The target was a glutaredoxin from Spirochaetaceae, a member of a family of small thiol-disulfide redox proteins.

Target sequence: MFDQITFQRVEGKKNKHHITFLGLSTCGFCKRGIAFLNDNGFEYEYIYVDKIDPKTKKAIVEEFRDKFDTRLHYPTIIIDDEHYEMGFVRPAWEKRLEV

Its binding site spanned helices and neighboring loops, and faced a helical minibinder of 87 residues.

Starting binder: SQVEKLIRMVERVIRSVGKPALAEDFKEFAAEFERFPDDNEGKEYNPIFDELAREFQLAFGAVKDDESTNREIREALLRVRGVLRRV

This is the structural model for those sequences.
């Protein structure tokens, strides 16, 4: 997914999964989601969609909707281009990421 | 209580849907909501707080999304209020 989009990258020892984080920079739960990934040592890529140009944001939103047939909300992680978790809920992320 | 304050604040946000005051009213509610403590301080796990966090995040997204209708925003806020009333 998102082959034409450049993400910010965070290195981490837990790199079993390809993790894409989509968030809003002003969102407290987005900050909690990022903290969760960092605290557990995950490698991931991220974008705050409120900090990029509107054309790039539109491309992300449309590609997510086309792939998963649902409306993107924040924060969201996409795992291996196959699964997503929409909203930061600690037990759900722990289960998905095998923490 | 903080829950009673949050209920009053979200009810104010609901009344402002479709009006210019929505953005500021929601900002104030969200700031107060984010001060609400994580209730895992040695107490038994209660899934209502995960439900509350999920519904709040959906409402946050609805308010911030330019494609959201007033109906969608109002319904998301009503769900947050509904969970708060059960806390």
């Amino acid at each position: 997914m998102f082959d034409q989009i450049t993400f910010q990258r965070v290195e981490g020892k837990k790199n079993k999964h390809h993790i894409t984080f989509l968030g809003l920079s002003t969102c407290g739960f987005c900050k909690r989601g990022i903290a969760f990934l960092n605290d557990n040592g995950f490698e991931y890529e991220y974008i705050y969609v409120d900090k990029i140009d509107p054309k790039t944001k539109k491309a992300i939103v449309e590609e997510f909707r086309d792939k998963f047939d649902t409306r993107l909300h924040y924060p969201t992680i996409i795992i291996d281009d196959e699964h997503y978790e929409m909203g930061f809920v600690r037990p759900a992320w722990e289960k998905r990421l095998e923490v | 209580s903080q829950v009673e304050k949050l209920i009053r604040m979200v009810e104010r946000v609901i009344r402002s849907v479709g009006k210019p005051a929505l953005a500021e009213d929601f900002k104030e509610f969200a700031a107060e909501f984010e001060r609400f403590p994580d209730d895992n301080e040695g107490k038994e796990y209660n899934p209502i707080f995960d439900e509350l966090a999920r519904e709040f995040q959906l409402a946050f997204g609805a308010v911030k999304d330019d494609e959201s209708t007033n109906r969608e925003i109002r319904e998301a806020l009503l769900r947050v209020r509904g969970v708060l009333r059960r806390v």

The site combined nonpolar target residues (Leu24, Phe29, Val89, Pro91) with His73, Tyr74 and the charged Arg32, Arg71 and Arg90. All structures and effects on binding were computed, and none was tested experimentally. Each step was made from and compared with the best design so far, called the reference.

The first step was G61N in the binder's third helix, where glycine only grazed the target's His73. The variant was predicted to bind far better and became the reference. Asn61 lay against His73 and hydrogen-bonded to the backbone of target Tyr74, probably anchoring the helix as glycine could not. Elsewhere, binder Asp38 gained a salt bridge to target Arg90, while binder Ser68 and Glu72 lost their bonds to target Arg71.

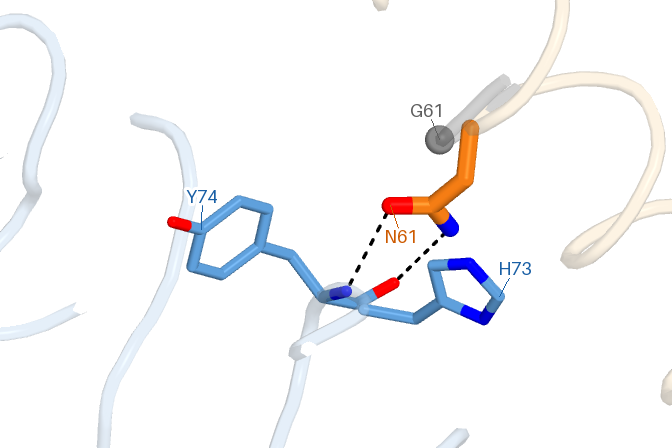
G61N beside His73 and Tyr74, with the old residue gray, the new one orange and target residues blue. Each close-up shows one of several predicted models, with close polar atoms joined by dashes; the description keeps to bonds found in a majority of the models.

R54F replaced an arginine resting on the target's Val89. Predicted binding was weaker. Phe54 still met Val89, but binder Phe36 and Asp39 lost contacts with target Arg32 and Arg90, respectively, suggesting a shifted fit.

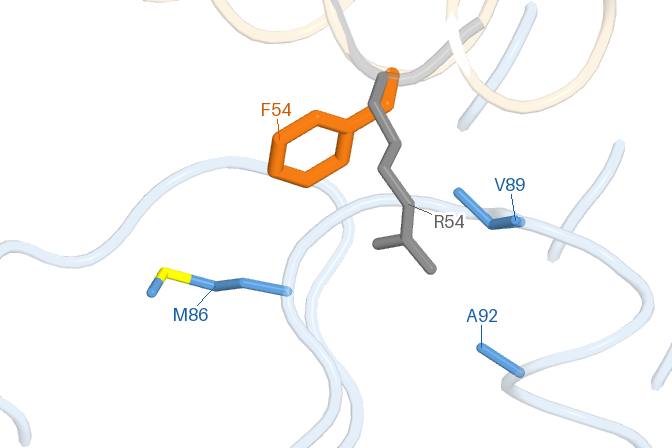
R54F near target Met86, Val89 and Ala92.

D39S shortened an aspartate in the second helix that touched target Arg90. The design was predicted to bind about as well, and the reference stayed. Ser39 had no stable contact, so the old one probably contributed little.

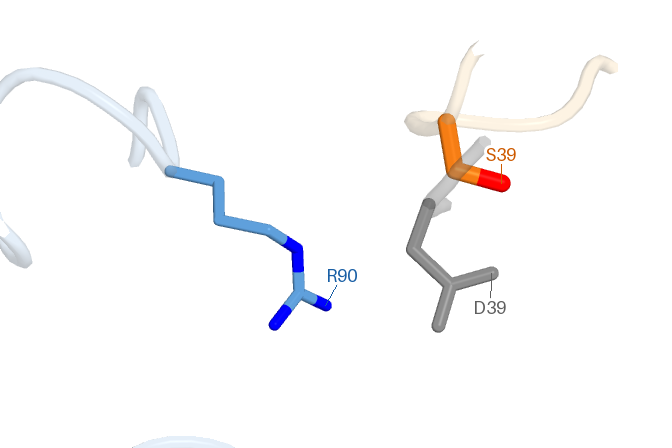
D39S near target Arg90.

Next, F56I changed a phenylalanine lying against the target's Phe29. This variant was predicted to bind far worse. Ile56 still reached Phe29, but hydrogen bonds from the binder's second helix to target Gly28 and Arg32 disappeared. A branched side chain likely fitted Phe29 less well than a flat ring.

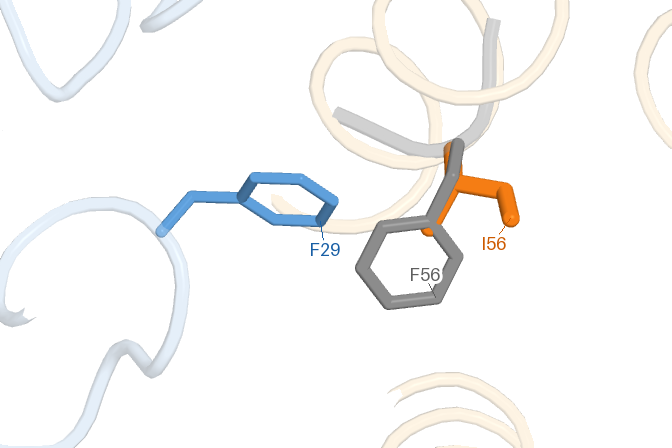
F56I beside target Phe29.

A53W enlarged an alanine that also sat against target Phe29. Much weaker binding was predicted. Trp53 touched both Phe29 and Arg32 of the target, while binder Glu34 and Phe36 lost contacts. The bulky indole may have crowded a closely fitted patch.

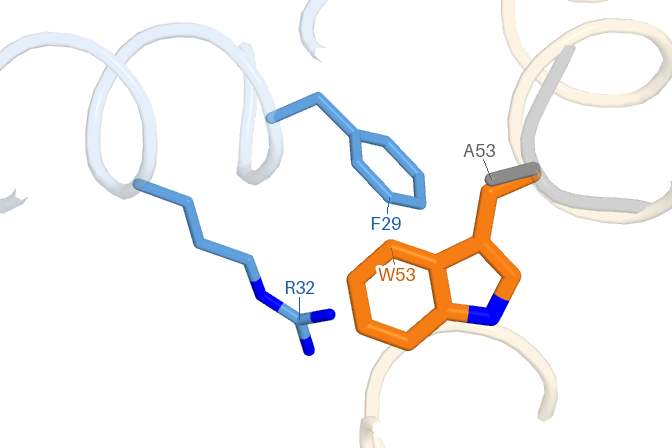
A53W with target Phe29 and Arg32.

D39W put tryptophan in place of the aspartate beside target Arg90. Predicted binding was essentially unchanged, and the change was not kept. Trp39 found no lasting partner, and binder Asp38 drew away from target Arg32. With small and large replacements tolerated, position 39 appeared peripheral.

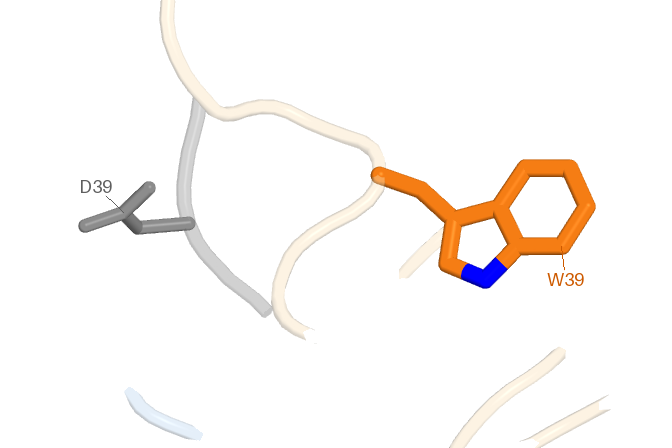
D39W, with the old binder laid onto the new pose.

F56Y added a hydroxyl to the ring facing target Phe29. The variant was predicted to bind more tightly and became the reference, now carrying Asn61 and Tyr56. Tyr56 preserved the aromatic contact, while binder Glu34 lost its hold on target Gly28 and binder Asp39 loosened from target Arg90. No new bond to the target explained the gain.

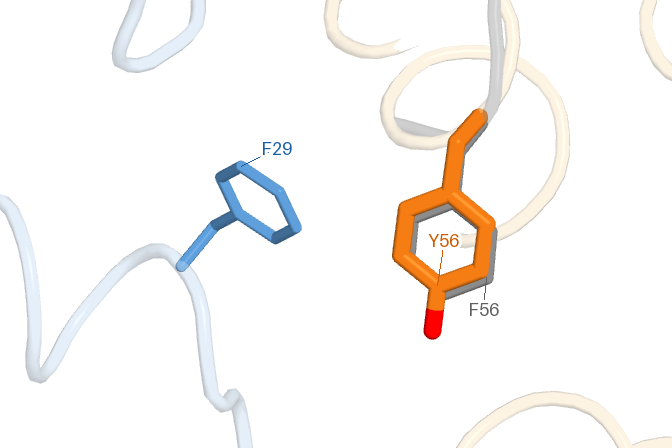
F56Y beside target Phe29.

N61Q lengthened the asparagine that met the target's His73 and Tyr74 backbone. This design was predicted to bind far more weakly. Gln61 retained both interactions and also leaned on Tyr74, so the contacts did not explain the loss. The extra methylene may have made the same hydrogen bond more costly to form.

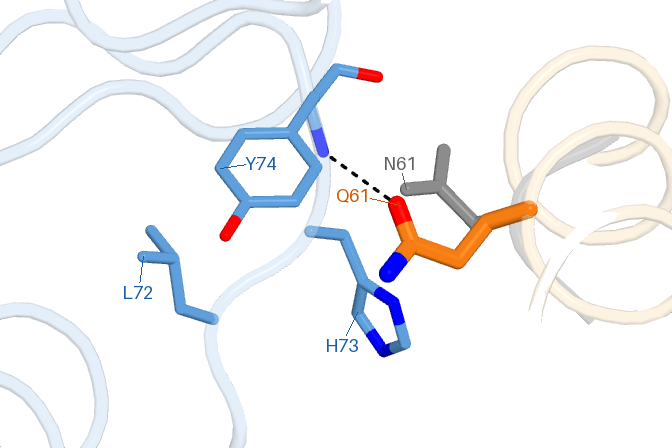
N61Q with target Leu72, His73 and Tyr74.

F36D and E72I came together. The backbone of binder Phe36 had hydrogen-bonded to target Arg32, and binder Glu72 had only brushed target Arg71. The pair was predicted to bind far worse, and the complex could not be modeled reliably. Replacing a hydrophobic ring with a charge might have disturbed the binder's fold, but neither change was isolated.

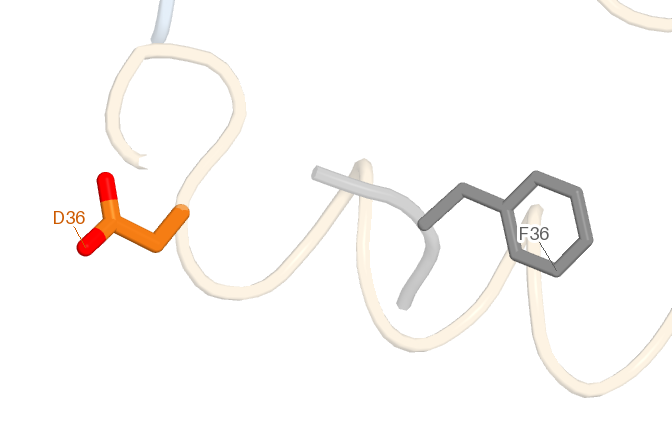
F36D, with the variant laid onto the earlier design's pose.

Another step combined F33I and R54E, at residues touching the target's Phe29 and Val89, respectively. It was predicted to bind worse. Glu54 stayed against Val89, whereas Ile33 lost Phe29 and binder Asp38 slipped off target Arg32. The missing aromatic contact was a plausible cause, although the charge reversal could also have mattered.

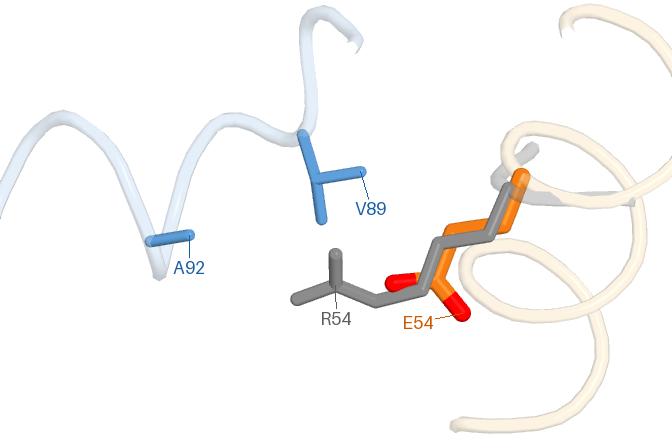
R54E near target Val89 and Ala92.

Q57Y changed a glutamine that nestled among target Phe29, Gly87 and Phe88 and hydrogen-bonded to the Phe88 backbone. Binding was predicted to be far weaker, with no dependable placement of the binder. A rigid ring probably could neither fit that space nor reproduce the amide's bond.

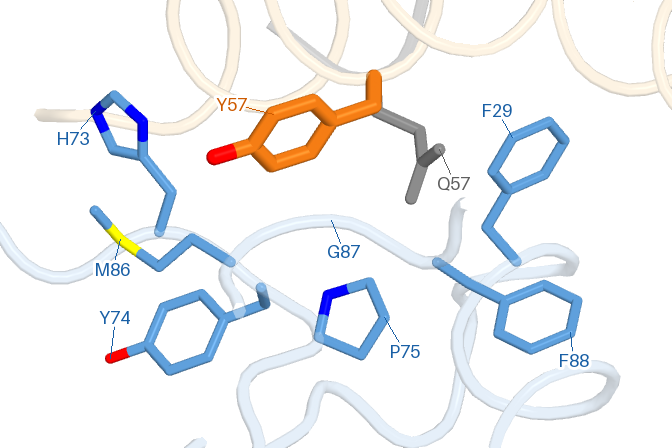
Q57Y among target residues including Phe29, Gly87 and Phe88.

N61K introduced lysine where asparagine touched target His73 and bonded to the Tyr74 backbone. The variant was predicted to bind much worse, and its position on the target was uncertain. Together with N61Q, this suggested a place suited to a short, neutral polar side chain.

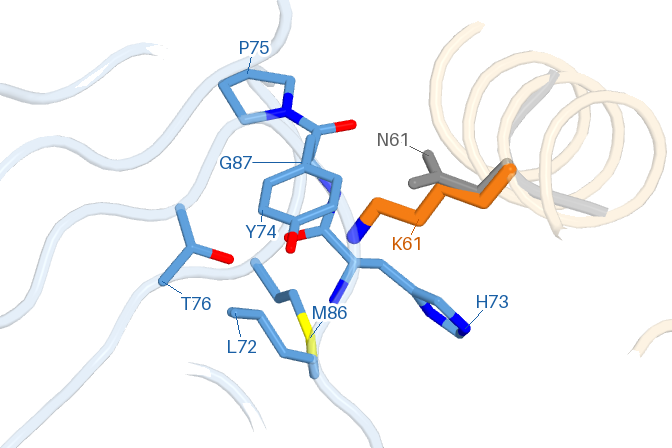
N61K laid onto the earlier design's pose, near target His73, Tyr74 and their neighbors.

D38W was paired with Q57V. Binder Asp38 had touched target Arg32 and formed a salt bridge with Arg90, while binder Gln57 had bonded to the target's Phe88 backbone. Far worse binding was predicted, and no convincing complex emerged. Valine's side chain cannot hydrogen-bond, which may have contributed, as may the loss of the aspartate's charge.

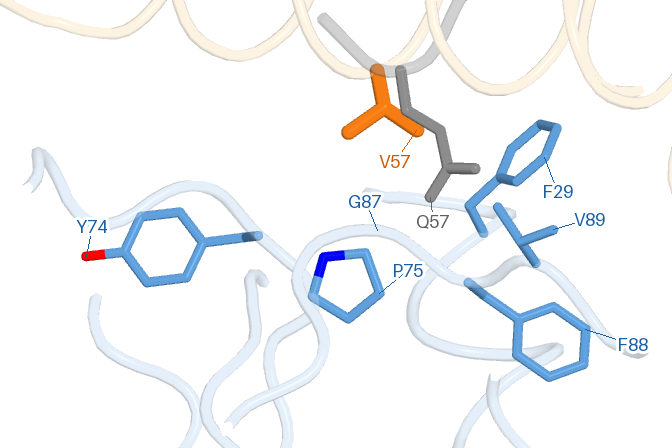
Q57V amid target residues including Phe29, Gly87 and Phe88.

D39E and Q57D altered the aspartate now only skimming target Arg90 and the glutamine bonded to target Phe88. This design was also predicted to bind far more weakly, without a reliable arrangement. The earlier tolerance at position 39 pointed to Q57D, perhaps because aspartate was too short and costly to bury, though it was not tried alone.

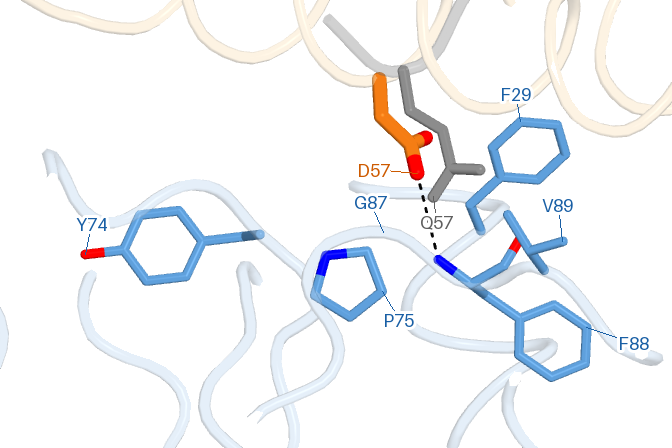
Q57D with target Phe29, Gly87, Phe88 and nearby residues.

L58V trimmed a leucine in marginal contact with target His73. The variant was predicted to bind about equally well and was not carried forward. Val58 had no persistent contact, and binder Glu72 regained its salt bridge to target Arg71. The leucine seemed to add little.

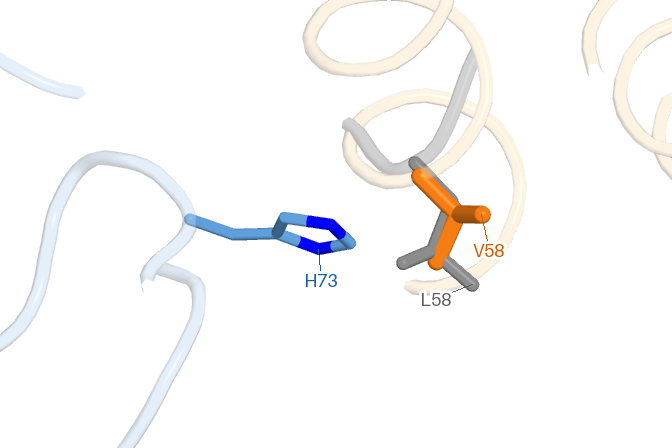
L58V near target His73.

E34D and P37V both fell in the binder's second helix, where the Glu34 backbone hydrogen-bonded to target Arg32 and Pro37 scarcely reached that arginine. The pair was predicted to bind better, and both changes joined the reference. Asp34 kept the backbone bond and added a salt bridge to Arg32, while Val37 settled against target Phe29 and Arg32.

Nearby, binder Phe36 lost its bond to Arg32, binder Glu44 replaced Asp38 as the partner of target Arg90, and binder Tyr45 reached target Pro91. Charge pairing, added nonpolar contact and removal of a helical proline could all have helped, but their shares were not separated.

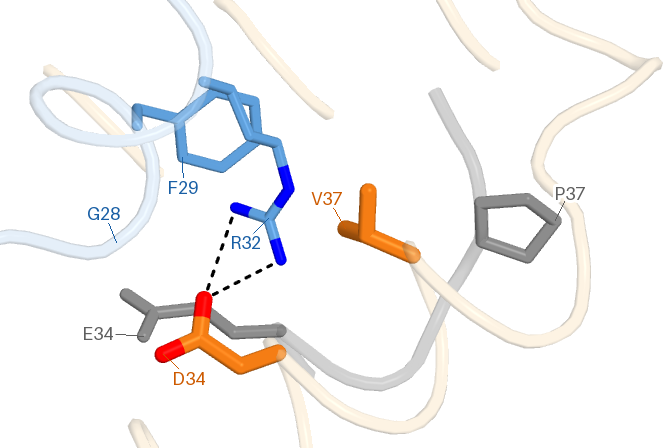
E34D and P37V with target Gly28, Phe29 and Arg32.

D34N removed the charge from the aspartate paired with target Arg32. Predicted binding held roughly level, so Asp34 stayed. Asn34 kept the backbone bond and exchanged the salt bridge for a hydrogen bond, suggesting that a neutral polar partner sufficed.

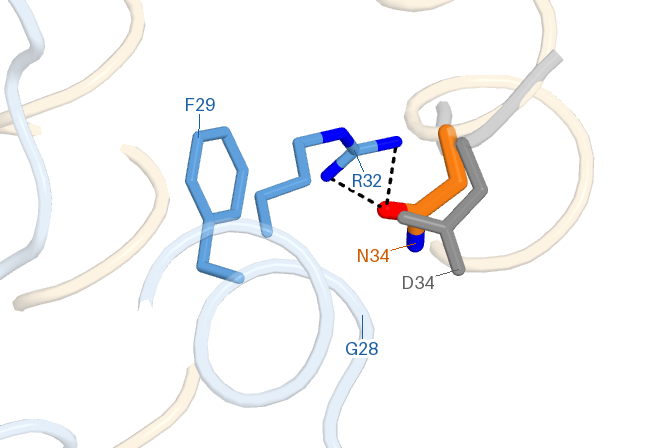
D34N with target Gly28, Phe29 and Arg32.

L78E changed a leucine in the fourth helix that had no regular contact with the target. The design was predicted to bind much as before and was not adopted. Glu78 likewise stayed off the interface, which probably explained the indifference.

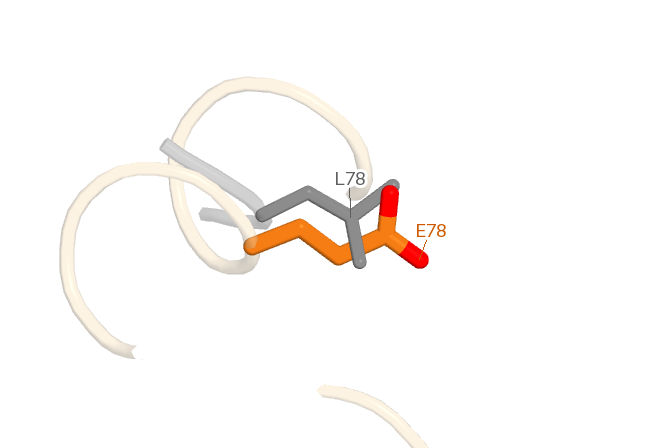
L78E in the binder.

D50I replaced an aspartate in the third helix that only lightly met target Val89. The variant was predicted to bind more tightly and became the reference. Ile50 rested on the target's Val89 and Pro91, and binder Tyr45 gained contact with target Arg90. A hydrocarbon side chain likely suited this nonpolar patch better than a carboxylate.

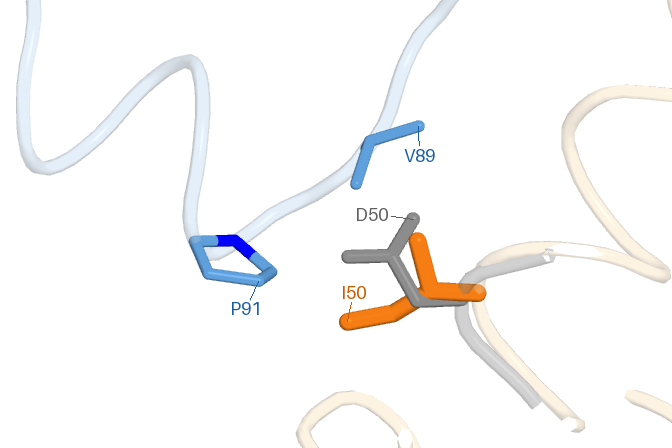
D50I beside target Val89 and Pro91.

That design was the best overall. It carried E34D, P37V, D50I, F56Y and G61N, and was predicted to bind far better than the start, with a confidently modeled interface.

Final binder: SQVEKLIRMVERVIRSVGKPALAEDFKEFAAEFDRFVDDNEGKEYNPIFIELAREYQLAFNAVKDDESTNREIREALLRVRGVLRRV

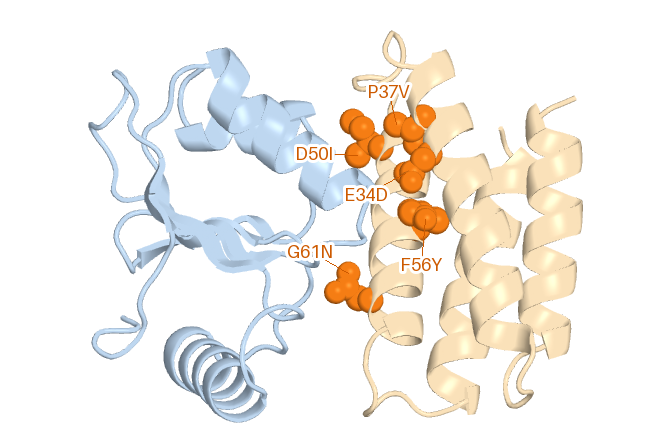
The final complex, with the target pale blue, the binder pale orange and side chains differing from the start as orange spheres.

Against this target, the predictions favored a helix presenting amides to the target's backbone: binder Gln57 to Phe88 and binder Asn61 to Tyr74. Around target Phe29, they favored a small residue at binder position 53 and an aromatic one at 56, preferably tyrosine, with Phe33 and Val37 alongside. They also favored nonpolar Ile50 over the target's Val89 and Pro91, and accepted either aspartate or asparagine at binder position 34, facing target Arg32. Binder Phe60 and Lys64 covered target Leu24 but were never varied, while positions 39, 58 and 78 tolerated the changes tried. The predictions disfavored longer side chains at 61, tryptophan at 53, isoleucine at 56, and every variant that replaced binder Arg54 or Gln57.